A minibinder against Segniliparus purine nucleoside phosphorylase

The target is purine nucleoside phosphorylase from Segniliparus: MSVAAGAAGDGRSLVADKTGVPESRFVWLGQIHSAAVAVVDELWPASDGPITIPQTDGVVTNLPGVVLAVLTADCVPVLARDAHAGVIGAAHAGRRGAQGGIARGLVAAMAGLGADPSRIEVSLGPCASGARYEVPAQMRDEVEAALPGSACVTETGAAGLDLRSGLARQLRDCGVRSVESSEVCTIGESSHFSHRRGDWERFATLIWMADGPSD

The starting minibinder is: MSEEERRRKVEEYFREGGGAPSLRQLLALYEEGEMTEEDAEAIYRFLRERYGERYAELFLRRYRRLRRRR

Structure prediction before any mutation:
Amino acid sequence: MSVAAGAAGDGRSLVADKTGVPESRFVWLGQIHSAAVAVVDELWPASDGPITIPQTDGVVTNLPGVVLAVLTADCVPVLARDAHAGVIGAAHAGRRGAQGGIARGLVAAMAGLGADPSRIEVSLGPCASGARYEVPAQMRDEVEAALPGSACVTETGAAGLDLRSGLARQLRDCGVRSVESSEVCTIGESSHFSHRRGDWERFATLIWMADGPSD
Amino acid sequence: MSEEERRRKVEEYFREGGGAPSLRQLLALYEEGEMTEEDAEAIYRFLRERYGERYAELFLRRYRRLRRRR
Repeated sequence: MSVAAGAAGDGRSLVADKTGVPESRFVWLGQIHSAAVAVVDELWPASDGPITIPQTDGVVTNLPGVVLAVLTADCVPVLARDAHAGVIGAAHAGRRGAQGGIARGLVAAMAGLGADPSRIEVSLGPCASGARYEVPAQMRDEVEAALPGSACVTETGAAGLDLRSGLARQLRDCGVRSVESSEVCTIGESSHFSHRRGDWERFATLIWMADGPSD
Repeated sequence: MSEEERRRKVEEYFREGGGAPSLRQLLALYEEGEMTEEDAEAIYRFLRERYGERYAELFLRRYRRLRRRR
């Protein structure tokens, strides 16, 4: 299993070139902060080029050599894998998508391809942290009701959301035993893009399986 | 099964669960020998509208391959 991350501002072709994987094997998403997850389990001719799946924030595949890509700047990049089953997933989990169950949907879609939740390993990447992600108190309570474990108090004492904490709980409730969570806060880290800080640029987070047997 | 019942099953499948079903799951609505070309067209149209033409074509490629192996 291979993963990569980098600035997306130079264009999708340059992102693909940095990975050494043909651009024609990339799956991109038309992210809309939904909970929608798509499944790619059939190859397409290389001459057709990469696929962008509109109105979708997560995707899974069982195909080696296919790269799944998500874009973030404060939302949570979620990477998931079951190396035994040969299944991977990626999701862009913002407040709305997380609240809507995108992590549960990602696990369910992976299971539909033969993954076992107890074998799935999840990585929750850099995002707006609970210490810095201030929201109105009513919004915090609404998200907490749908995503238990997400409500927190920021470092300034205001109502906050810890989406990684809520997502980790949702994943564990689905039977996922391995969840690794980054401690990096994009708001507070100048080396990472942050929408809340005013950046327009995004990071692409990528996952793929190398061609050949997985074990 | 009537055309309307078949369409209802396809629509219900896409309204339930946490996202798009896999191409494998879509074909599971099909019992051996019972998926008609009209069923395949209905699924293709739904996928095209929701997930775009490129994604819908993946379904057709899988469907055609399965038919050739029967």

Every structure and binding outcome here is a prediction drawn from a modeled interface, not a measurement.

Step 1 introduces R6Y. Judged against the current lead, which is the starting design, it confers greatly diminished predicted binding. The binder's R6 lies in helix 1 and makes no lasting contact with the target, yet with tyrosine there the binder cannot be placed reliably. The contacts do not explain the loss, and arginine stays.

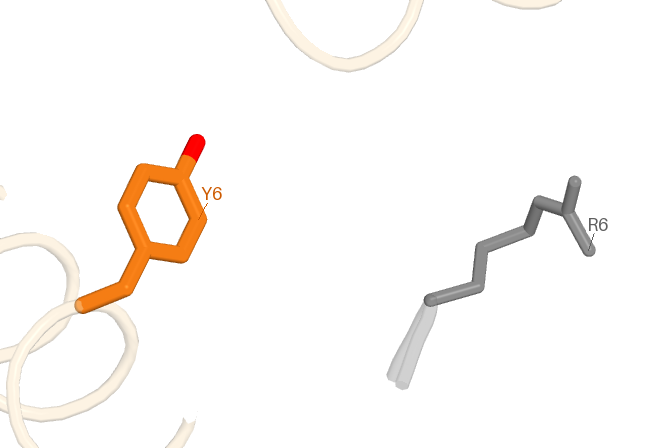
R6Y is laid onto the earlier pose, with the old side chain gray and the new one orange; target residues, blue in close-ups, are too distant to appear here. Throughout, dashed lines are the polar contacts of just the one model drawn; only those that persist from model to model count as bonds in the text.

In step 2, the R65N variant looks like a much worse binder than the current lead in the prediction. R65, in binder helix 4, forms a salt bridge with the target's E42, whereas the variant has no well-defined binding mode. Asparagine is shorter and uncharged, so it probably cannot replace that pairing. The mutation is dropped.

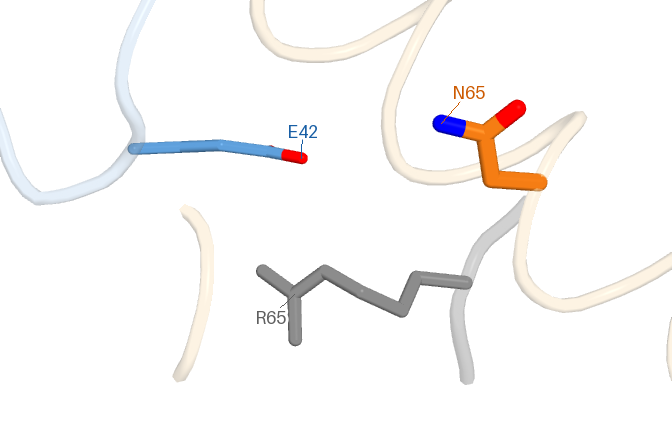
R65N is shown beside target residue E42.

Step 3 checks G17N in silico, and it looks like a large downgrade in predicted binding. G17, in binder helix 1, has no steady partner on the target, and the variant's position is uncertain. Replacing glycine restricts the backbone, but no contact accounts for the result. The current lead is unchanged.

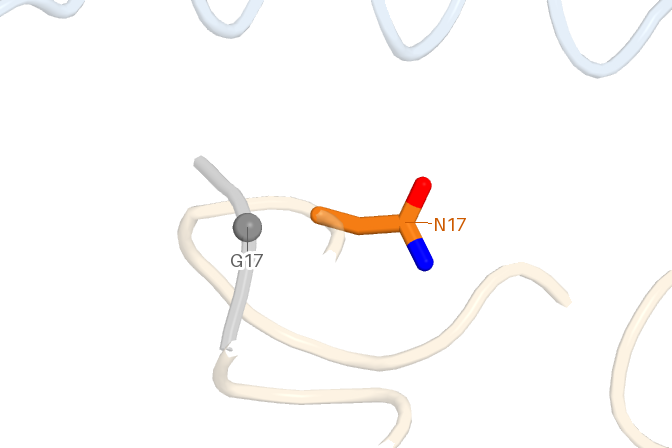
G17N is laid onto the earlier pose, with no target residue near enough to draw.

With S22R in step 4, the predicted affinity for the target falls sharply. S22 sits in the binder loop between helices 1 and 2 and rests against the target's V39. The arginine variant finds no dependable pose, perhaps because a long, charged side chain fits poorly where a small one meets a nonpolar strand residue. Serine is retained.

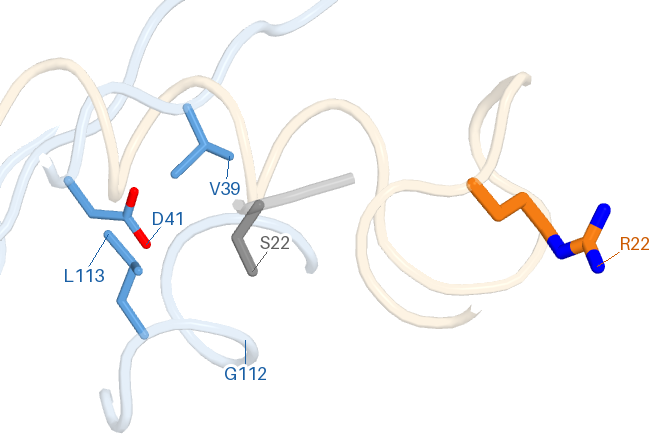
S22R is laid onto the earlier pose, with target residues V39, D41, G112 and L113.

Step 5 combines G19L+R50M+Y51V+Y55W, which confers much weaker modeled binding than the current lead has. Beforehand, the binder's loop residue G19 grazes target V37. In binder helix 3, R50 lies against target Q55 and hydrogen-bonds to its backbone, while Y51 covers target A38 and I53. In helix 4, Y55 meets target A38, V39, V40 and I53 and hydrogen-bonds to the V39 backbone. The variant cannot be placed with confidence and is discarded. Disturbing both tyrosines on this nonpolar patch is a plausible cause, though no single mutation can be blamed.

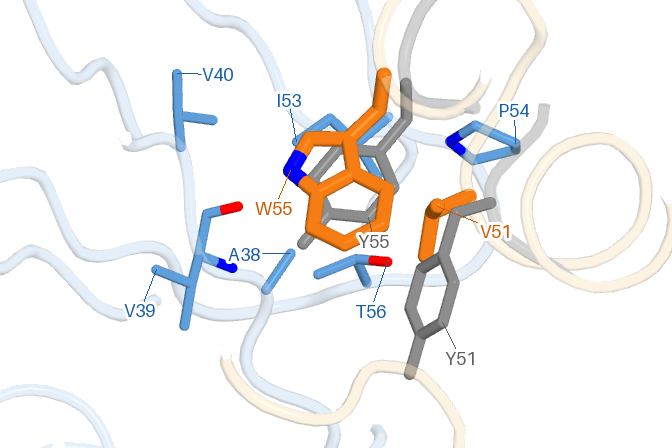
Y55W and Y51V are laid onto the earlier pose, with target residues A38, V39, V40, I53, P54 and T56.

The R54W variant of step 6 looks, as modeled, like a far poorer binder than the current lead. From binder helix 4, R54 hydrogen-bonds to the backbone of target D48, G49 and P50 and leans on D48 and I51. Tryptophan leaves the pose unresolved. Its rigid ring probably cannot reproduce the spread of hydrogen-bond donors that arginine offers to backbone carbonyls, and it is not kept.

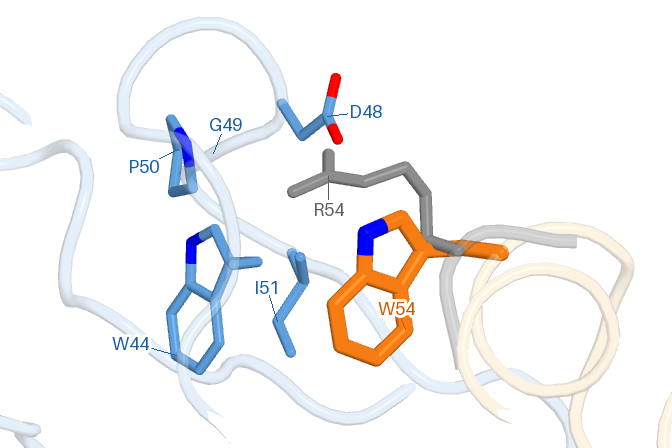
R54W is shown with target residues W44, D48, G49, P50 and I51.

Step 7 checks R54K, and the computed result is a binding downgrade, though a milder one than with tryptophan. Lysine keeps the positive charge and a flexible chain, but it too gives no reliable pose in place of arginine's grip on target D48 through I51. Together, the two variants suggest that charge alone is insufficient and that the broad guanidinium group matters. The binder keeps R54.

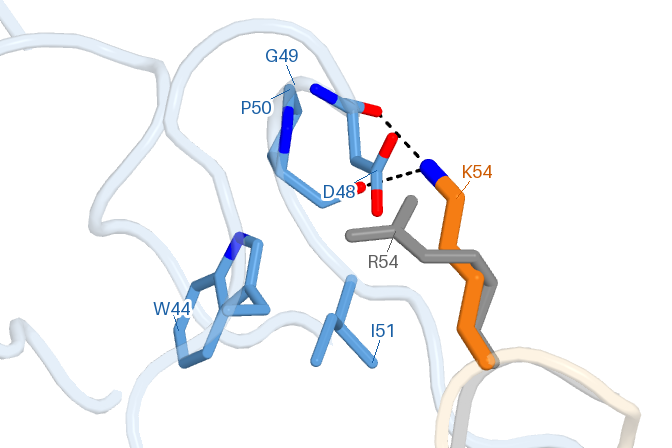
R54K is shown with target residues W44, D48, G49, P50 and I51.

With P21V in step 8, the predicted affinity rises greatly. Proline and valine at this binder loop position both only brush target V39, and the changes appear elsewhere. Binder A20 now rests on target V37, binder S22 trades its packing on target V39 for a hydrogen bond to D41, and binder R24 gains a hydrogen bond to that aspartate's backbone. The binder's Y55 loses touch with target A38, and its R65 loses the salt bridge to target E42. Removing the proline ring may let the loop settle more favorably along the target strand. This variant becomes the current lead.

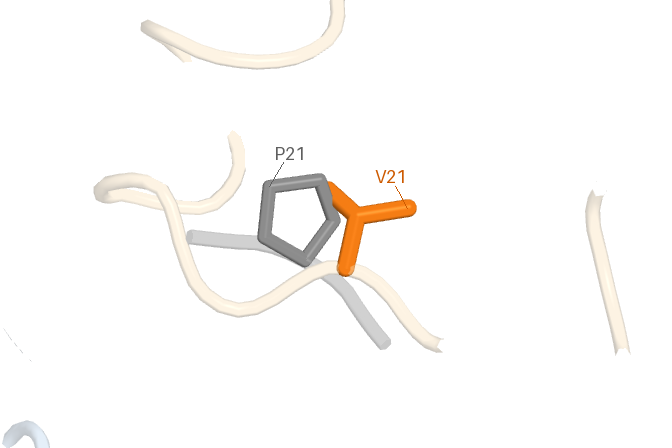
P21V is shown with no target residue close enough to draw.

Step 9 makes Q25H, which, judged against the current lead, confers greatly reduced predicted binding. Q25, in binder helix 2, hydrogen-bonds to the backbone of target G112. Histidine holds no steady contact, and binder A20 also slips off target V37. The ring may lack the reach and flexibility of the glutamine side chain, which is retained.

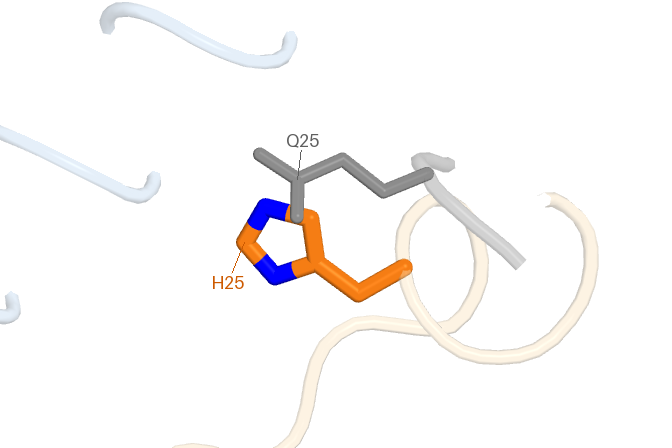
Q25H is shown with the old binder laid onto the new pose and no target residue within drawing range.

Step 10 returns to G17N, and the variant looks like a better binder than the current lead in the prediction. Neither glycine nor asparagine at this helix 1 position engages the target steadily, so the contacts offer no explanation. The same mutation fares very badly in step 3, and the only difference now is P21V, which suggests that its effect depends on the conformation of the nearby binder loop. G17N joins P21V in the current lead.

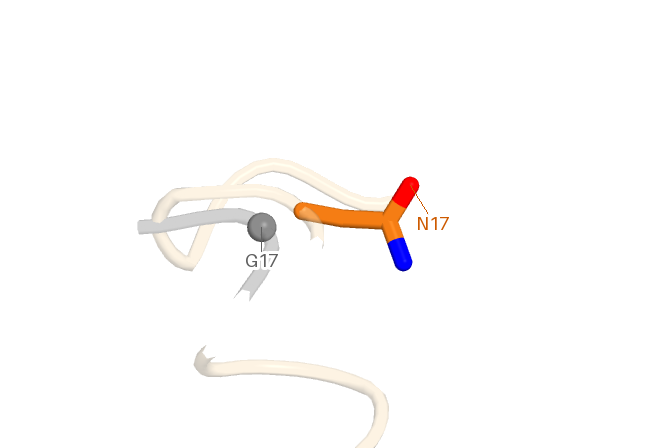
G17N is shown with no target residue near enough to appear.

Checked in silico in step 11, A20V looks like a severe downgrade in predicted binding. The methyl group of the binder's loop residue A20 sits against target V37, while the valine variant has no trustworthy placement. Valine is also nonpolar, so its larger, branched shape is the likely difficulty in a close fit against the strand. Alanine stays.

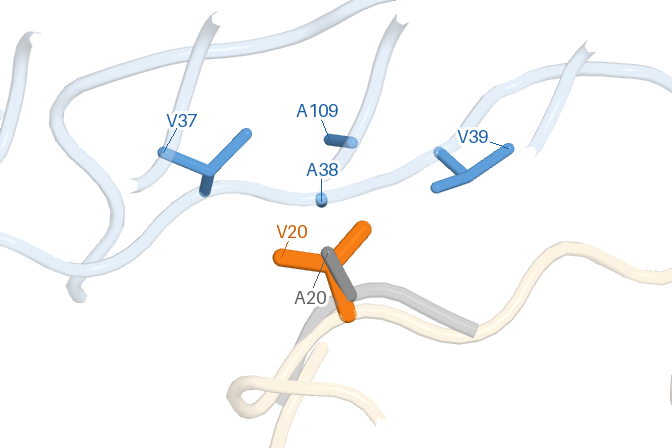
A20V is laid onto the earlier pose, with target residues V37, A38, V39 and A109.

With E3Y+R15A+L23I+L66V in step 12, the computed affinity rises. Binder positions 3 and 15 in helix 1 and 66 in helix 4 have no persistent target contact before or after. Position 23, in helix 2, hydrogen-bonds to target D41 through its own backbone, whether it is leucine or isoleucine. Elsewhere, binder Y51 gains packing on target V37 and a hydrogen bond to its backbone, and binder S22 returns to target V39 while releasing D41. Binder R24 gives up its bond to the target's D41 backbone and a salt bridge with E42. A closer fit along the strand may outweigh these losses, but the gain cannot be assigned to one mutation. All four are carried forward.

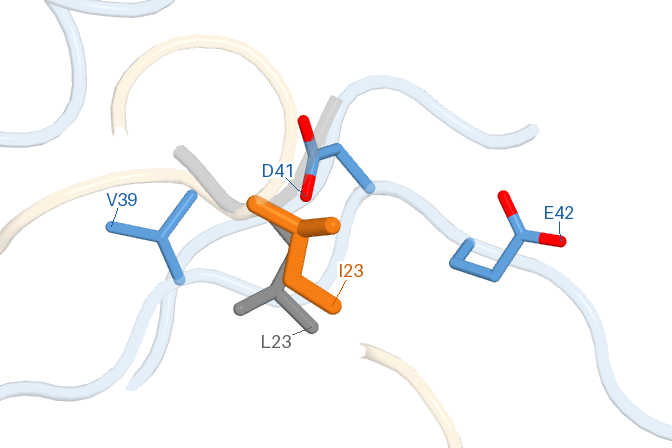
L23I is shown with target residues V39, D41 and E42.

Step 13 introduces Q25V, which confers much poorer expected binding relative to the current lead. The binder's Q25 now only skims target G112, and valine makes no stable contact. The binder also loses the packing of A20 on target V37, that of S22 on target V39, and the hydrogen bond from Y51 to the V37 backbone. Since histidine likewise dislodges A20, glutamine may help to seat the neighboring loop despite its light contact. It is kept.

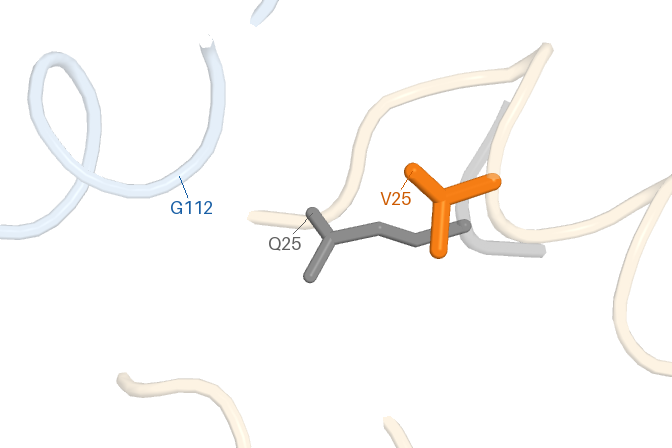
Q25V is shown beside target residue G112.

In step 14, the Y55T variant is predicted to be a far worse binder than the current lead. Y55, in binder helix 4, lies against target V39 and hydrogen-bonds to its backbone, and with threonine no clear pose emerges. Threonine also has a hydroxyl, but probably holds it too close to the helix to reach the strand. The tyrosine remains.

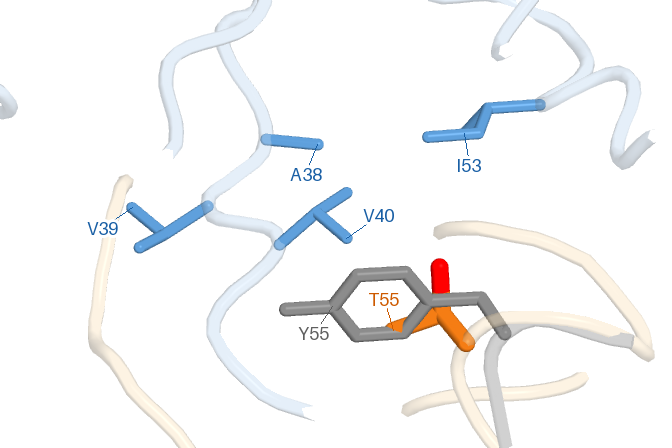
Y55T is laid onto the earlier pose, with target residues A38, V39, V40 and I53.

Step 15 checks A20D+R24L+R54D+R65H, which looks like a large downgrade in modeled binding. In the current lead, binder A20 touches target V37, and the backbone of binder R24, in helix 2, hydrogen-bonds to target D41. Binder R54 holds the target backbone from D48 to P50, and binder R65 again pairs with target E42. The variant has no settled position. The set removes positive charge and adds negative charge opposite an acidic surface, which is probably unfavorable, although the individual effects cannot be separated. It is not adopted.

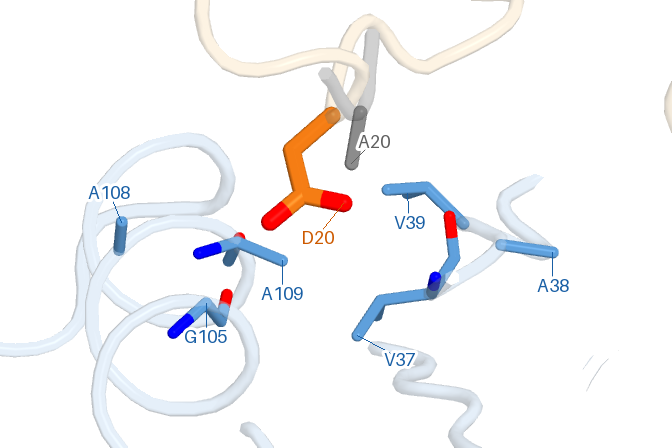
A20D is laid onto the earlier pose, with target residues V37, A38, V39, G105, A108 and A109.

The best design overall comes from step 12 and carries E3Y+R15A+G17N+P21V+L23I+L66V. It is predicted to bind far better than the starting design, and its interface is modeled with confidence.

Its sequence is: MSYEERRRKVEEYFAENGGAVSIRQLLALYEEGEMTEEDAEAIYRFLRERYGERYAELFLRRYRRVRRRR

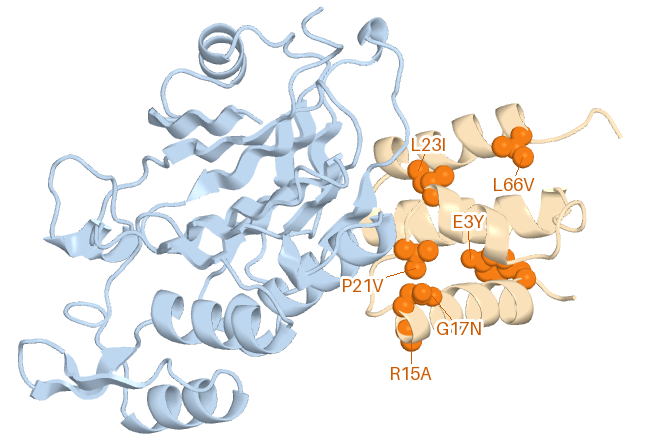
The whole final complex is shown with the target pale blue, the binder pale orange and the side chains that differ from the start as orange spheres.

The predictions favor a binder that fits closely along the target's V37 to V40 strand and offers hydrogen bonds and positive charge to the acidic stretch that follows. Along the strand, they favor small side chains at binder positions 20 and 22, and tyrosines at 51 and 55 that combine nonpolar packing with hydrogen bonds to the target backbone. They prefer valine to proline at binder position 21, glutamine at 25, and asparagine at 17 once V21 is present. The binder backbone at 23 and 24 engages target D41.

Binder helix 4 carries much of the rest, with arginine favored at 54 for the target's D48 to P50 backbone and at 65 for its E42. Binder L58 lies on target E42, W44 and I51, binder R61 on target P45, and binder R62 pairs with target D41, although no step tests these three. The predictions disfavor added bulk at binder positions 20 and 22, a short side chain at 55, and replacement of R54 even by lysine. They also caution against treating positions away from the interface as free to change, since binder positions 6 and 17 shift the outcome without steadily touching the target.